Designing a minibinder against an M41 peptidase

The site on this M41 family peptidase from Pseudonocardiaceae poses a problem of mixed chemistry. Aromatic and aliphatic side chains lie among lysines, arginines and aspartates, so a binder has to cover nonpolar surface without stranding charges away from water. All structures and binding effects described here came from computation, and none was measured.

The target sequence, possibly a single domain of the protein: MASREIHPHRLAVAVHELGHWVVAKDASIRVLKVRLSGSGAGTNGLCRVRWPNDDDGALDHAYLLFWLAGCEAQRLHSEKTGTKLDTSGWSADLAKFKKVRRQHAPSRKWSESSLRADARRLVRAHWSEISRLAPRLAERGHL

The starting minibinder: MSELDPDEREALAIVEARGGLRALTADFVAEPSSLTPAARAALGERSEDDLDVAYFIVRRRLRR

The starting binder docked mainly through helix 3. Its V53 lay against target W67, K96 and V100, and its F56 against target D60, Y63 and V100, with charged residues on either side. From helix 1, binder D7 and E10 paired with target R102 and K99, respectively. Each design was compared with the reference, meaning the best design up to that point, and its substitutions were kept only if it became the new reference.

1. E10→Q/D49→N/D50→S made predicted affinity fall sharply. In the reference, binder E10 and D50 formed salt bridges with target K99 and K96, while binder D49, early in helix 3, rested against target W67 and K96. The neutralized design could not be placed reliably on the target. Losing the partners of both lysines was a plausible cause, although no single substitution could be blamed. The starting design remained the reference.

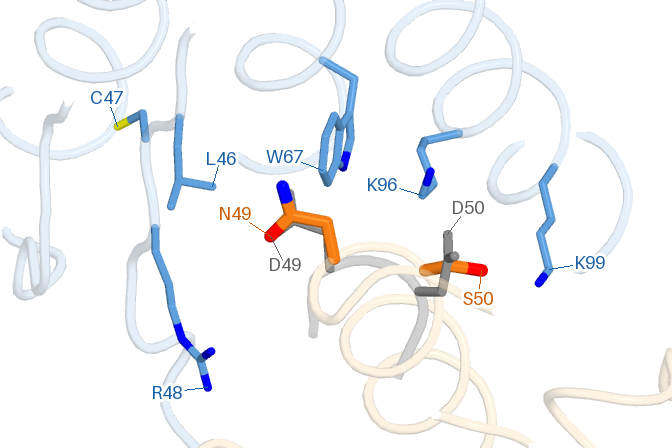
D49→N/D50→S near target R48, W67, K96 and K99, with old side chains in gray, new ones in orange and target residues in blue. In every panel, a dashed line is a polar contact in that particular model; the discussion ignores those that don't recur across predictions.

2. E48→M/V53→N was expected to give a much weaker binder and was dropped. On helix 3, binder E48 had paired with target R48, and binder V53 had covered target W67 and V100. No dependable binding mode emerged afterward. Methionine removed a charge and asparagine brought a polar amide to a nonpolar patch, either of which could have been costly.

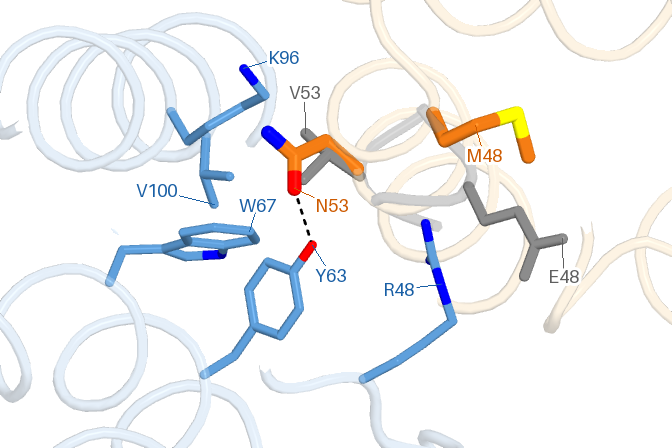
E48→M/V53→N with target R48, Y63, W67, K96 and V100.

3. With V53→F alone, predicted affinity fell. Valine had fitted among target W67, K96 and V100, whereas the modelled position of the phenylalanine design was uncertain. Since the side chain stayed hydrophobic, the likely trouble was the size or shape of the ring. Valine was retained.

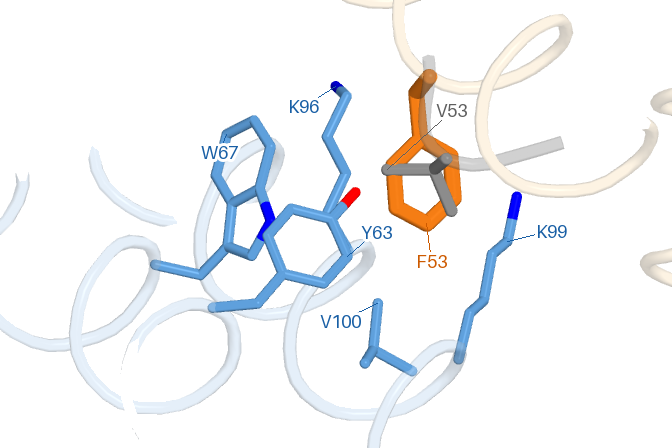
V53→F among target Y63, W67, K96, K99 and V100.

4. F56→Y raised predicted affinity. This helix 3 ring still lay against target Y63 and V100, but now also formed hydrogen bonds with target D60 and H104. The added hydroxyl apparently satisfied the polar rim of the patch while preserving the aromatic contact. This design became the reference.

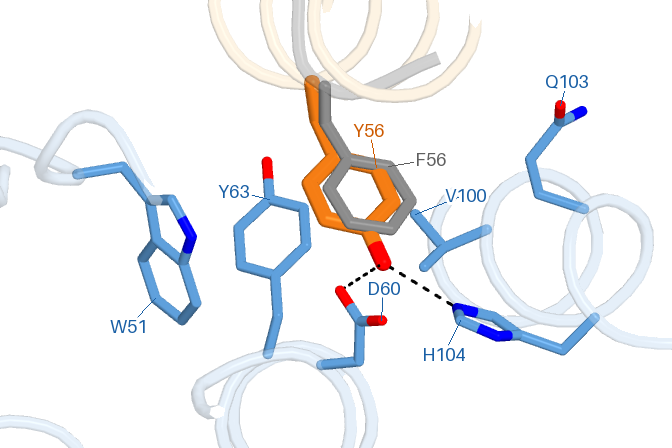
F56→Y with target W51, D60, Y63, V100 and H104.

5. E10→R gave a weaker predicted binder and was not kept. The helix 1 glutamate had paired with target K99, but arginine found no lasting partner. The binder shifted, and its D7 lost the salt bridge to target R102 while its R60 no longer rested against target H104. A positive charge probably suited this basic stretch of the target poorly.

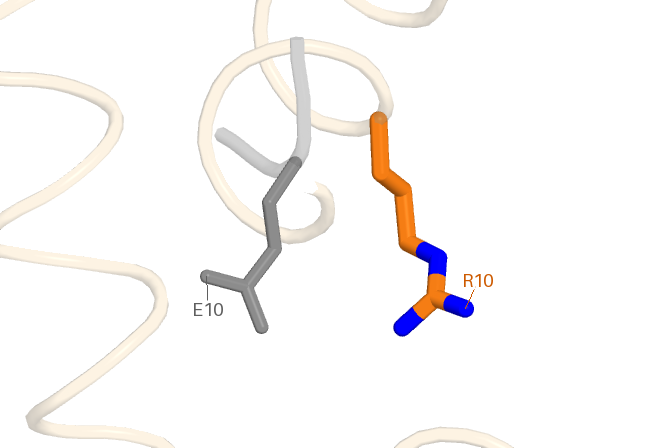
E10→R, with the old binder overlaid on the new pose and no target residue near enough to draw.

6. Predicted affinity rose with R18→L. Neither side chain at this helix 1 position made a persistent target contact, although binder D7 gained one with target K99. The contacts did not directly explain the result, and an effect on how helix 1 sat was only a possibility. L18 joined Y56 in the reference.

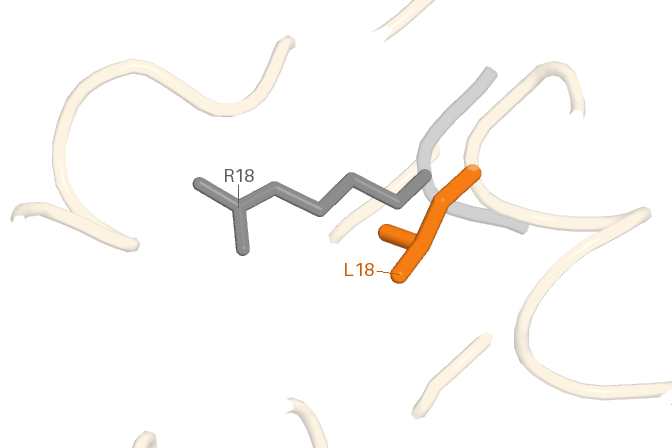
R18→L, with no target residue close enough to appear.

7. S47→Q/V53→W lowered predicted affinity greatly. Binder S47, in the loop before helix 3, had only grazed target K96, while binder V53 had been seated against target W67, K96 and V100. No trustworthy complex was obtained. Given the phenylalanine result, the bulk of tryptophan was the likelier cause, though glutamine was not tested separately. Both were discarded.

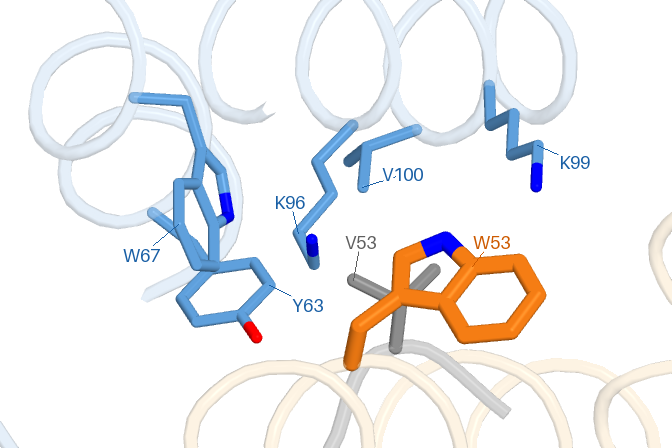
V53→W beside target Y63, W67, K96, K99 and V100.

8. Y56→W left predicted affinity about level. The indole kept contact with target Y63 and V100 and spread onto target Q103 and H104, but the hydrogen bonds to target D60 and H104 disappeared. Broader packing may have offset the lost polar interactions. Tyrosine stayed in the reference.

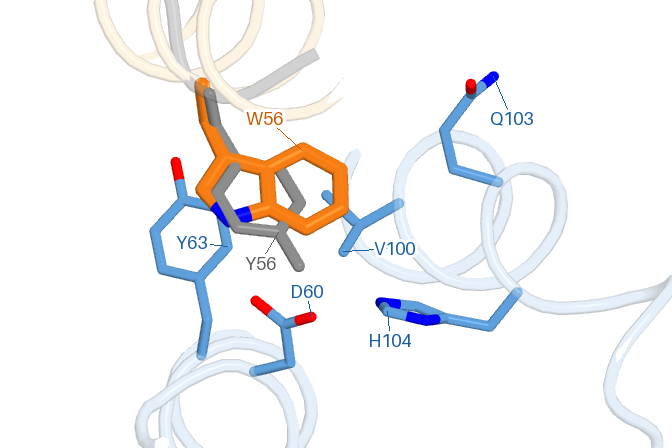
Y56→W with target D60, Y63, V100, Q103 and H104.

9. The R22→A/D49→R design was expected to be a stronger binder. Binder D49 had by now paired with target R48 as well as touching target W67 and K96. Arginine gave up that pairing, lay along target L46, W67 and K96, and formed a salt bridge with target D93. Elsewhere, binder E31 and E48 gained salt bridges to target R48 and K33, respectively, and binder D27 gained a backbone hydrogen bond with target R50. Arginine's reach and charge offered the most direct explanation, but binder loop position 22, which had no stable target contact before or after, could have helped indirectly. Both substitutions were carried forward.

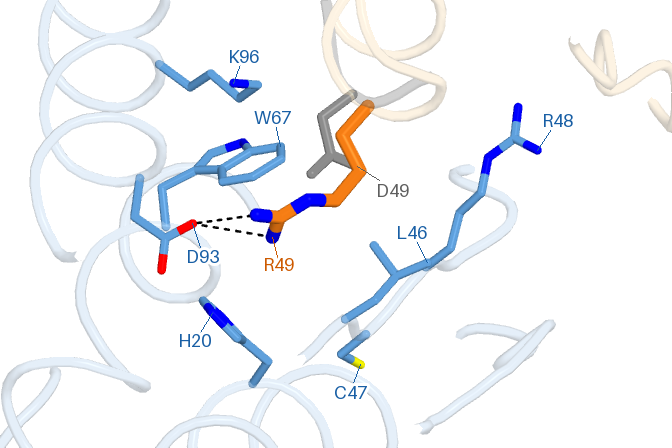
D49→R with target L46, R48, W67, D93 and K96.

10. R49→H/I57→W brought a steep fall in predicted affinity, so the reference stood. Binder R49 had reached target D93, and binder I57, farther along helix 3, had leaned on target K99 and Q103. The new design had no well-defined docking position. Histidine was perhaps too short and too weakly charged to replace arginine, and tryptophan may have been too large, but their effects could not be separated.

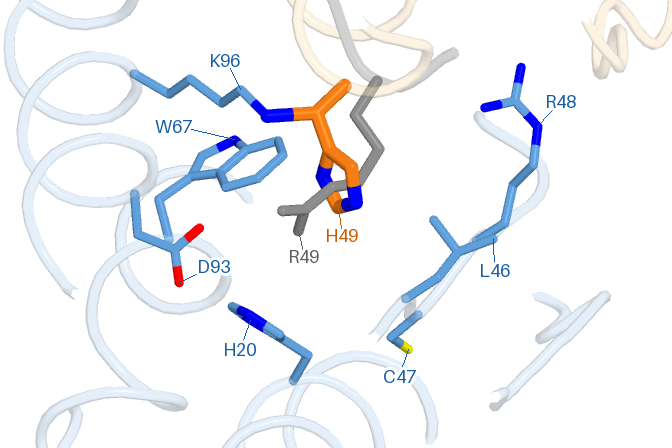
R49→H near target L46, R48, W67, D93 and K96.

11. R59→Y produced a far weaker predicted binder. The arginine, late in helix 3, had donated a hydrogen bond to the backbone of target W51 and touched target N53. With tyrosine, the complex could not be modelled with confidence. A large, rigid phenol may have fitted poorly against this target loop, and it was not adopted.

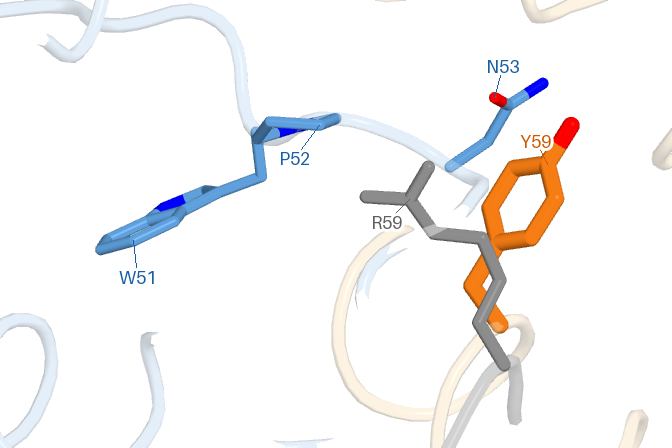
R59→Y beside target W51, P52 and N53.

12. After R60→Y, predicted affinity dropped steeply. Binder R60 on helix 3 had lain along target Q103 and H104, hydrogen bonding to H104 and to the backbone of Q103. The tyrosine design lacked a reliable placement, plausibly because the ring could not reproduce arginine's flexible reach and array of donors. Arginine was kept.

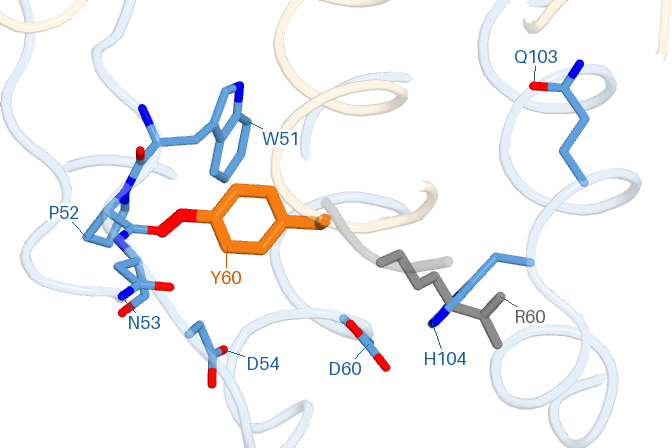
R60→Y with target N53, D54, D60, Q103 and H104.

13. D50→P was predicted to weaken binding severely and was set aside. The substitution removed the binder's salt bridge to target K96 and left the bound arrangement uncertain. Proline also restricts the backbone and lacks an amide hydrogen, so distortion near the start of helix 3 may have added to the loss of charge.

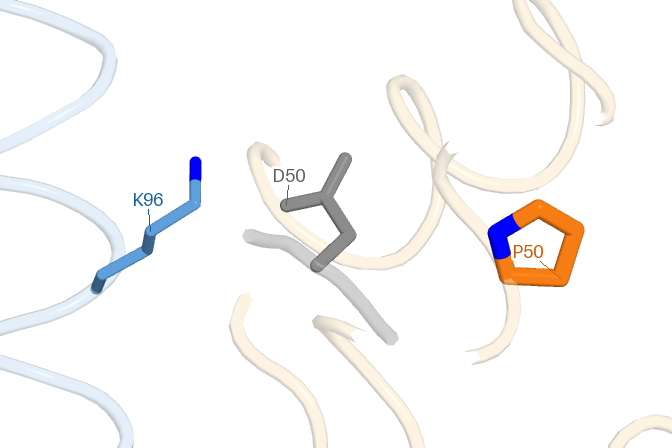
D50→P beside target K96, with the variant overlaid on the earlier design's pose.

14. R49→W reduced predicted affinity. Arginine's contacts with target L46, W67, D93 and K96 vanished, and tryptophan made no consistent ones of its own. Binder D52 gained a backbone hydrogen bond with target Y63, but binder D27 lost its bond with target R50, and binder E48 lost its pairing with target K33 and its packing against target R48. This suggested that bulk could not stand in for a long cation here. R49 remained.

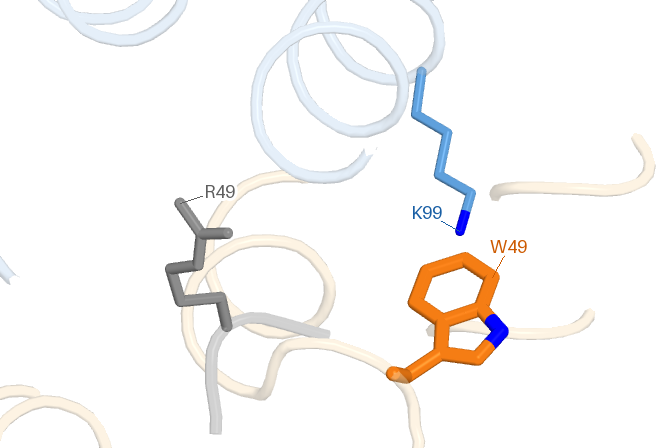
R49→W with target K99, the old binder being overlaid on the new pose.

15. V53→I was expected to make a weaker binder. Isoleucine kept the contacts with target W67, K96 and V100 and added target K99, while the backbone hydrogen bond with target R50 moved from binder D27 to A26. These contacts did not clearly account for the loss. Together with the aromatic substitutions, the result hinted that even one extra carbon was too much, and valine stayed.

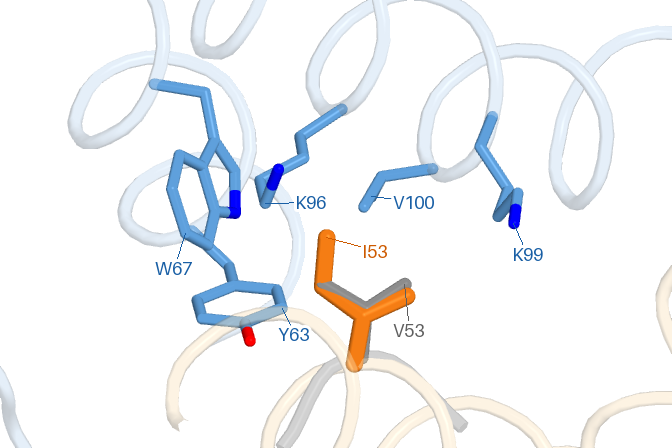
V53→I among target Y63, W67, K96, K99 and V100.

16. With D5→E/E10→K/E48→I, predicted affinity fell a long way. Binder D5, in the opening loop, had merely brushed target Q103, but binder E10 and E48 had formed salt bridges with target K99 and K33. No convincing complex resulted. Removing those glutamates seemed the likelier problem, in line with designs 2 and 5, although the substitutions were not isolated. None was kept.

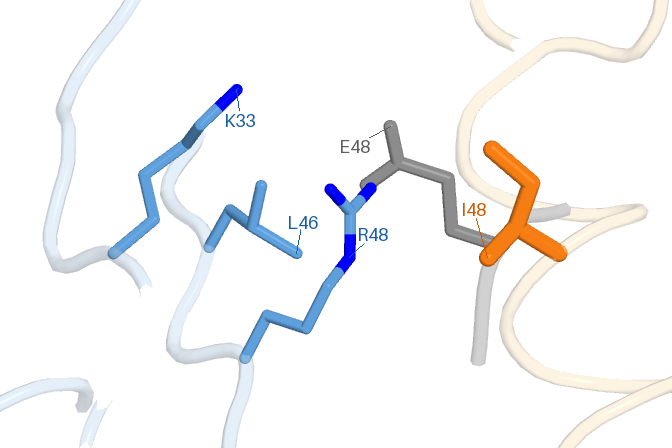
E48→I near target K33, L46 and R48.

17. D27→Q made essentially no difference to predicted affinity. This binder loop position lost its backbone hydrogen bond with target R50, which instead touched binder F28 and formed a backbone hydrogen bond with binder P32. Binder E31 also lost its salt bridges to target K33 and R48. The loop seemed to trade one arrangement for a comparable one, and the reference was unchanged.

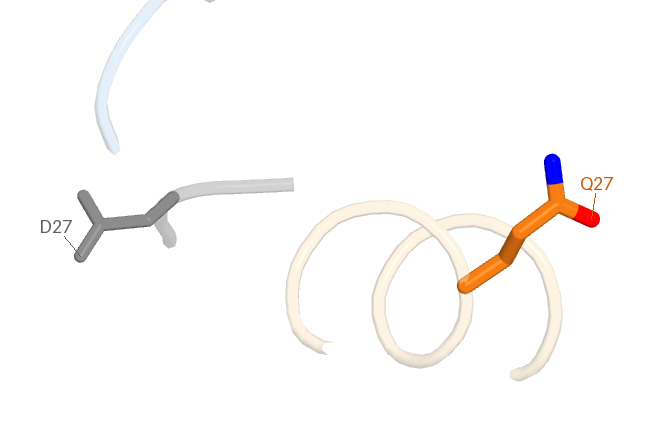
D27→Q, with the old binder overlaid on the new pose and no target residue within drawing range.

18. A30→P/Y55→I/R59→H increased predicted affinity. In the binder loop, P30 kept alanine's backbone hydrogen bond with target R48, while position 55 on helix 3 had no sustained target contact in either form. Binder H59 still touched target N53 and now hydrogen bonded to it instead of to the backbone of target W51. Backbone bonding with target R50 moved from binder D27 to T25 and F28, and binder R63 gained contact with target D56. Proline may have stiffened the loop, and the compact imidazole may have fitted where tyrosine had not, but the credit could not be divided. All three were kept.

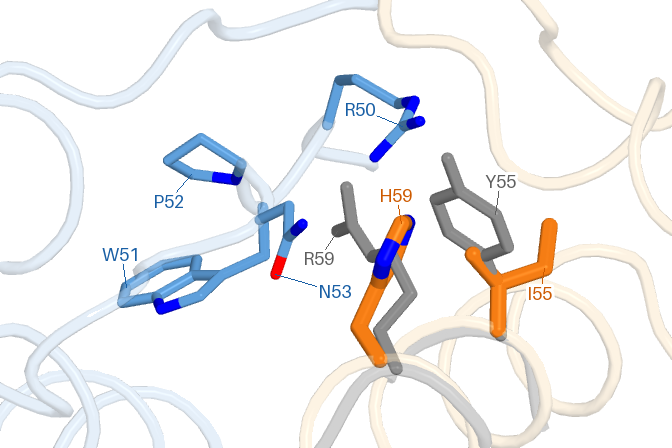
Y55→I/R59→H with target R50, W51, P52 and N53.

Design 18 was the best overall. It carried R18→L/R22→A/A30→P/D49→R/Y55→I/F56→Y/R59→H, had a confidently modelled interface, and was expected to be a much stronger binder than the starting design.

Its sequence: MSELDPDEREALAIVEALGGLAALTADFVPEPSSLTPAARAALGERSERDLDVAIYIVHRRLRR

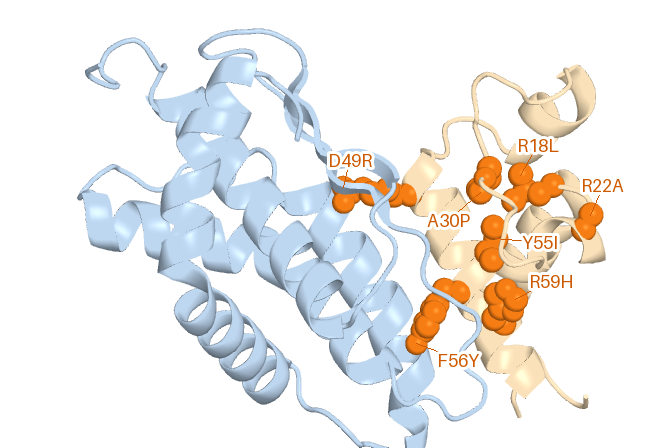
The whole final complex, with the target in pale blue, the binder in pale orange and side chains that differ from the start as orange spheres.

The predictions favored an interface carried by binder helix 3, with a small hydrophobe and an aromatic ring at its center. Valine at position 53, against target W67, K96 and V100, did better than every replacement tried. At position 56, tyrosine combined packing with hydrogen bonds to target D60 and H104, and tryptophan did about as well.

Around that center, the predictions favored charges matched to their local partners. Binder E10, E48 and D50 met the target's basic K99, K33, R48 and K96, while binder R49 reached target D93 and binder R60 hydrogen bonded to target Q103 and H104. Binder D7 and R63 also formed salt bridges, but were never varied. Histidine at binder position 59 and proline in the loop that bonded to target R48 and R50 were supported only as part of a combination, and L18 showed that a position without direct contact could matter too.

The changes to avoid, on these predictions, were enlarging binder position 53, reversing the charge at 10, putting proline at 50, and placing tryptophan at 49 or tyrosine at 59 or 60. Every design that removed the acid at binder position 10, 48 or 50 was also expected to bind more weakly.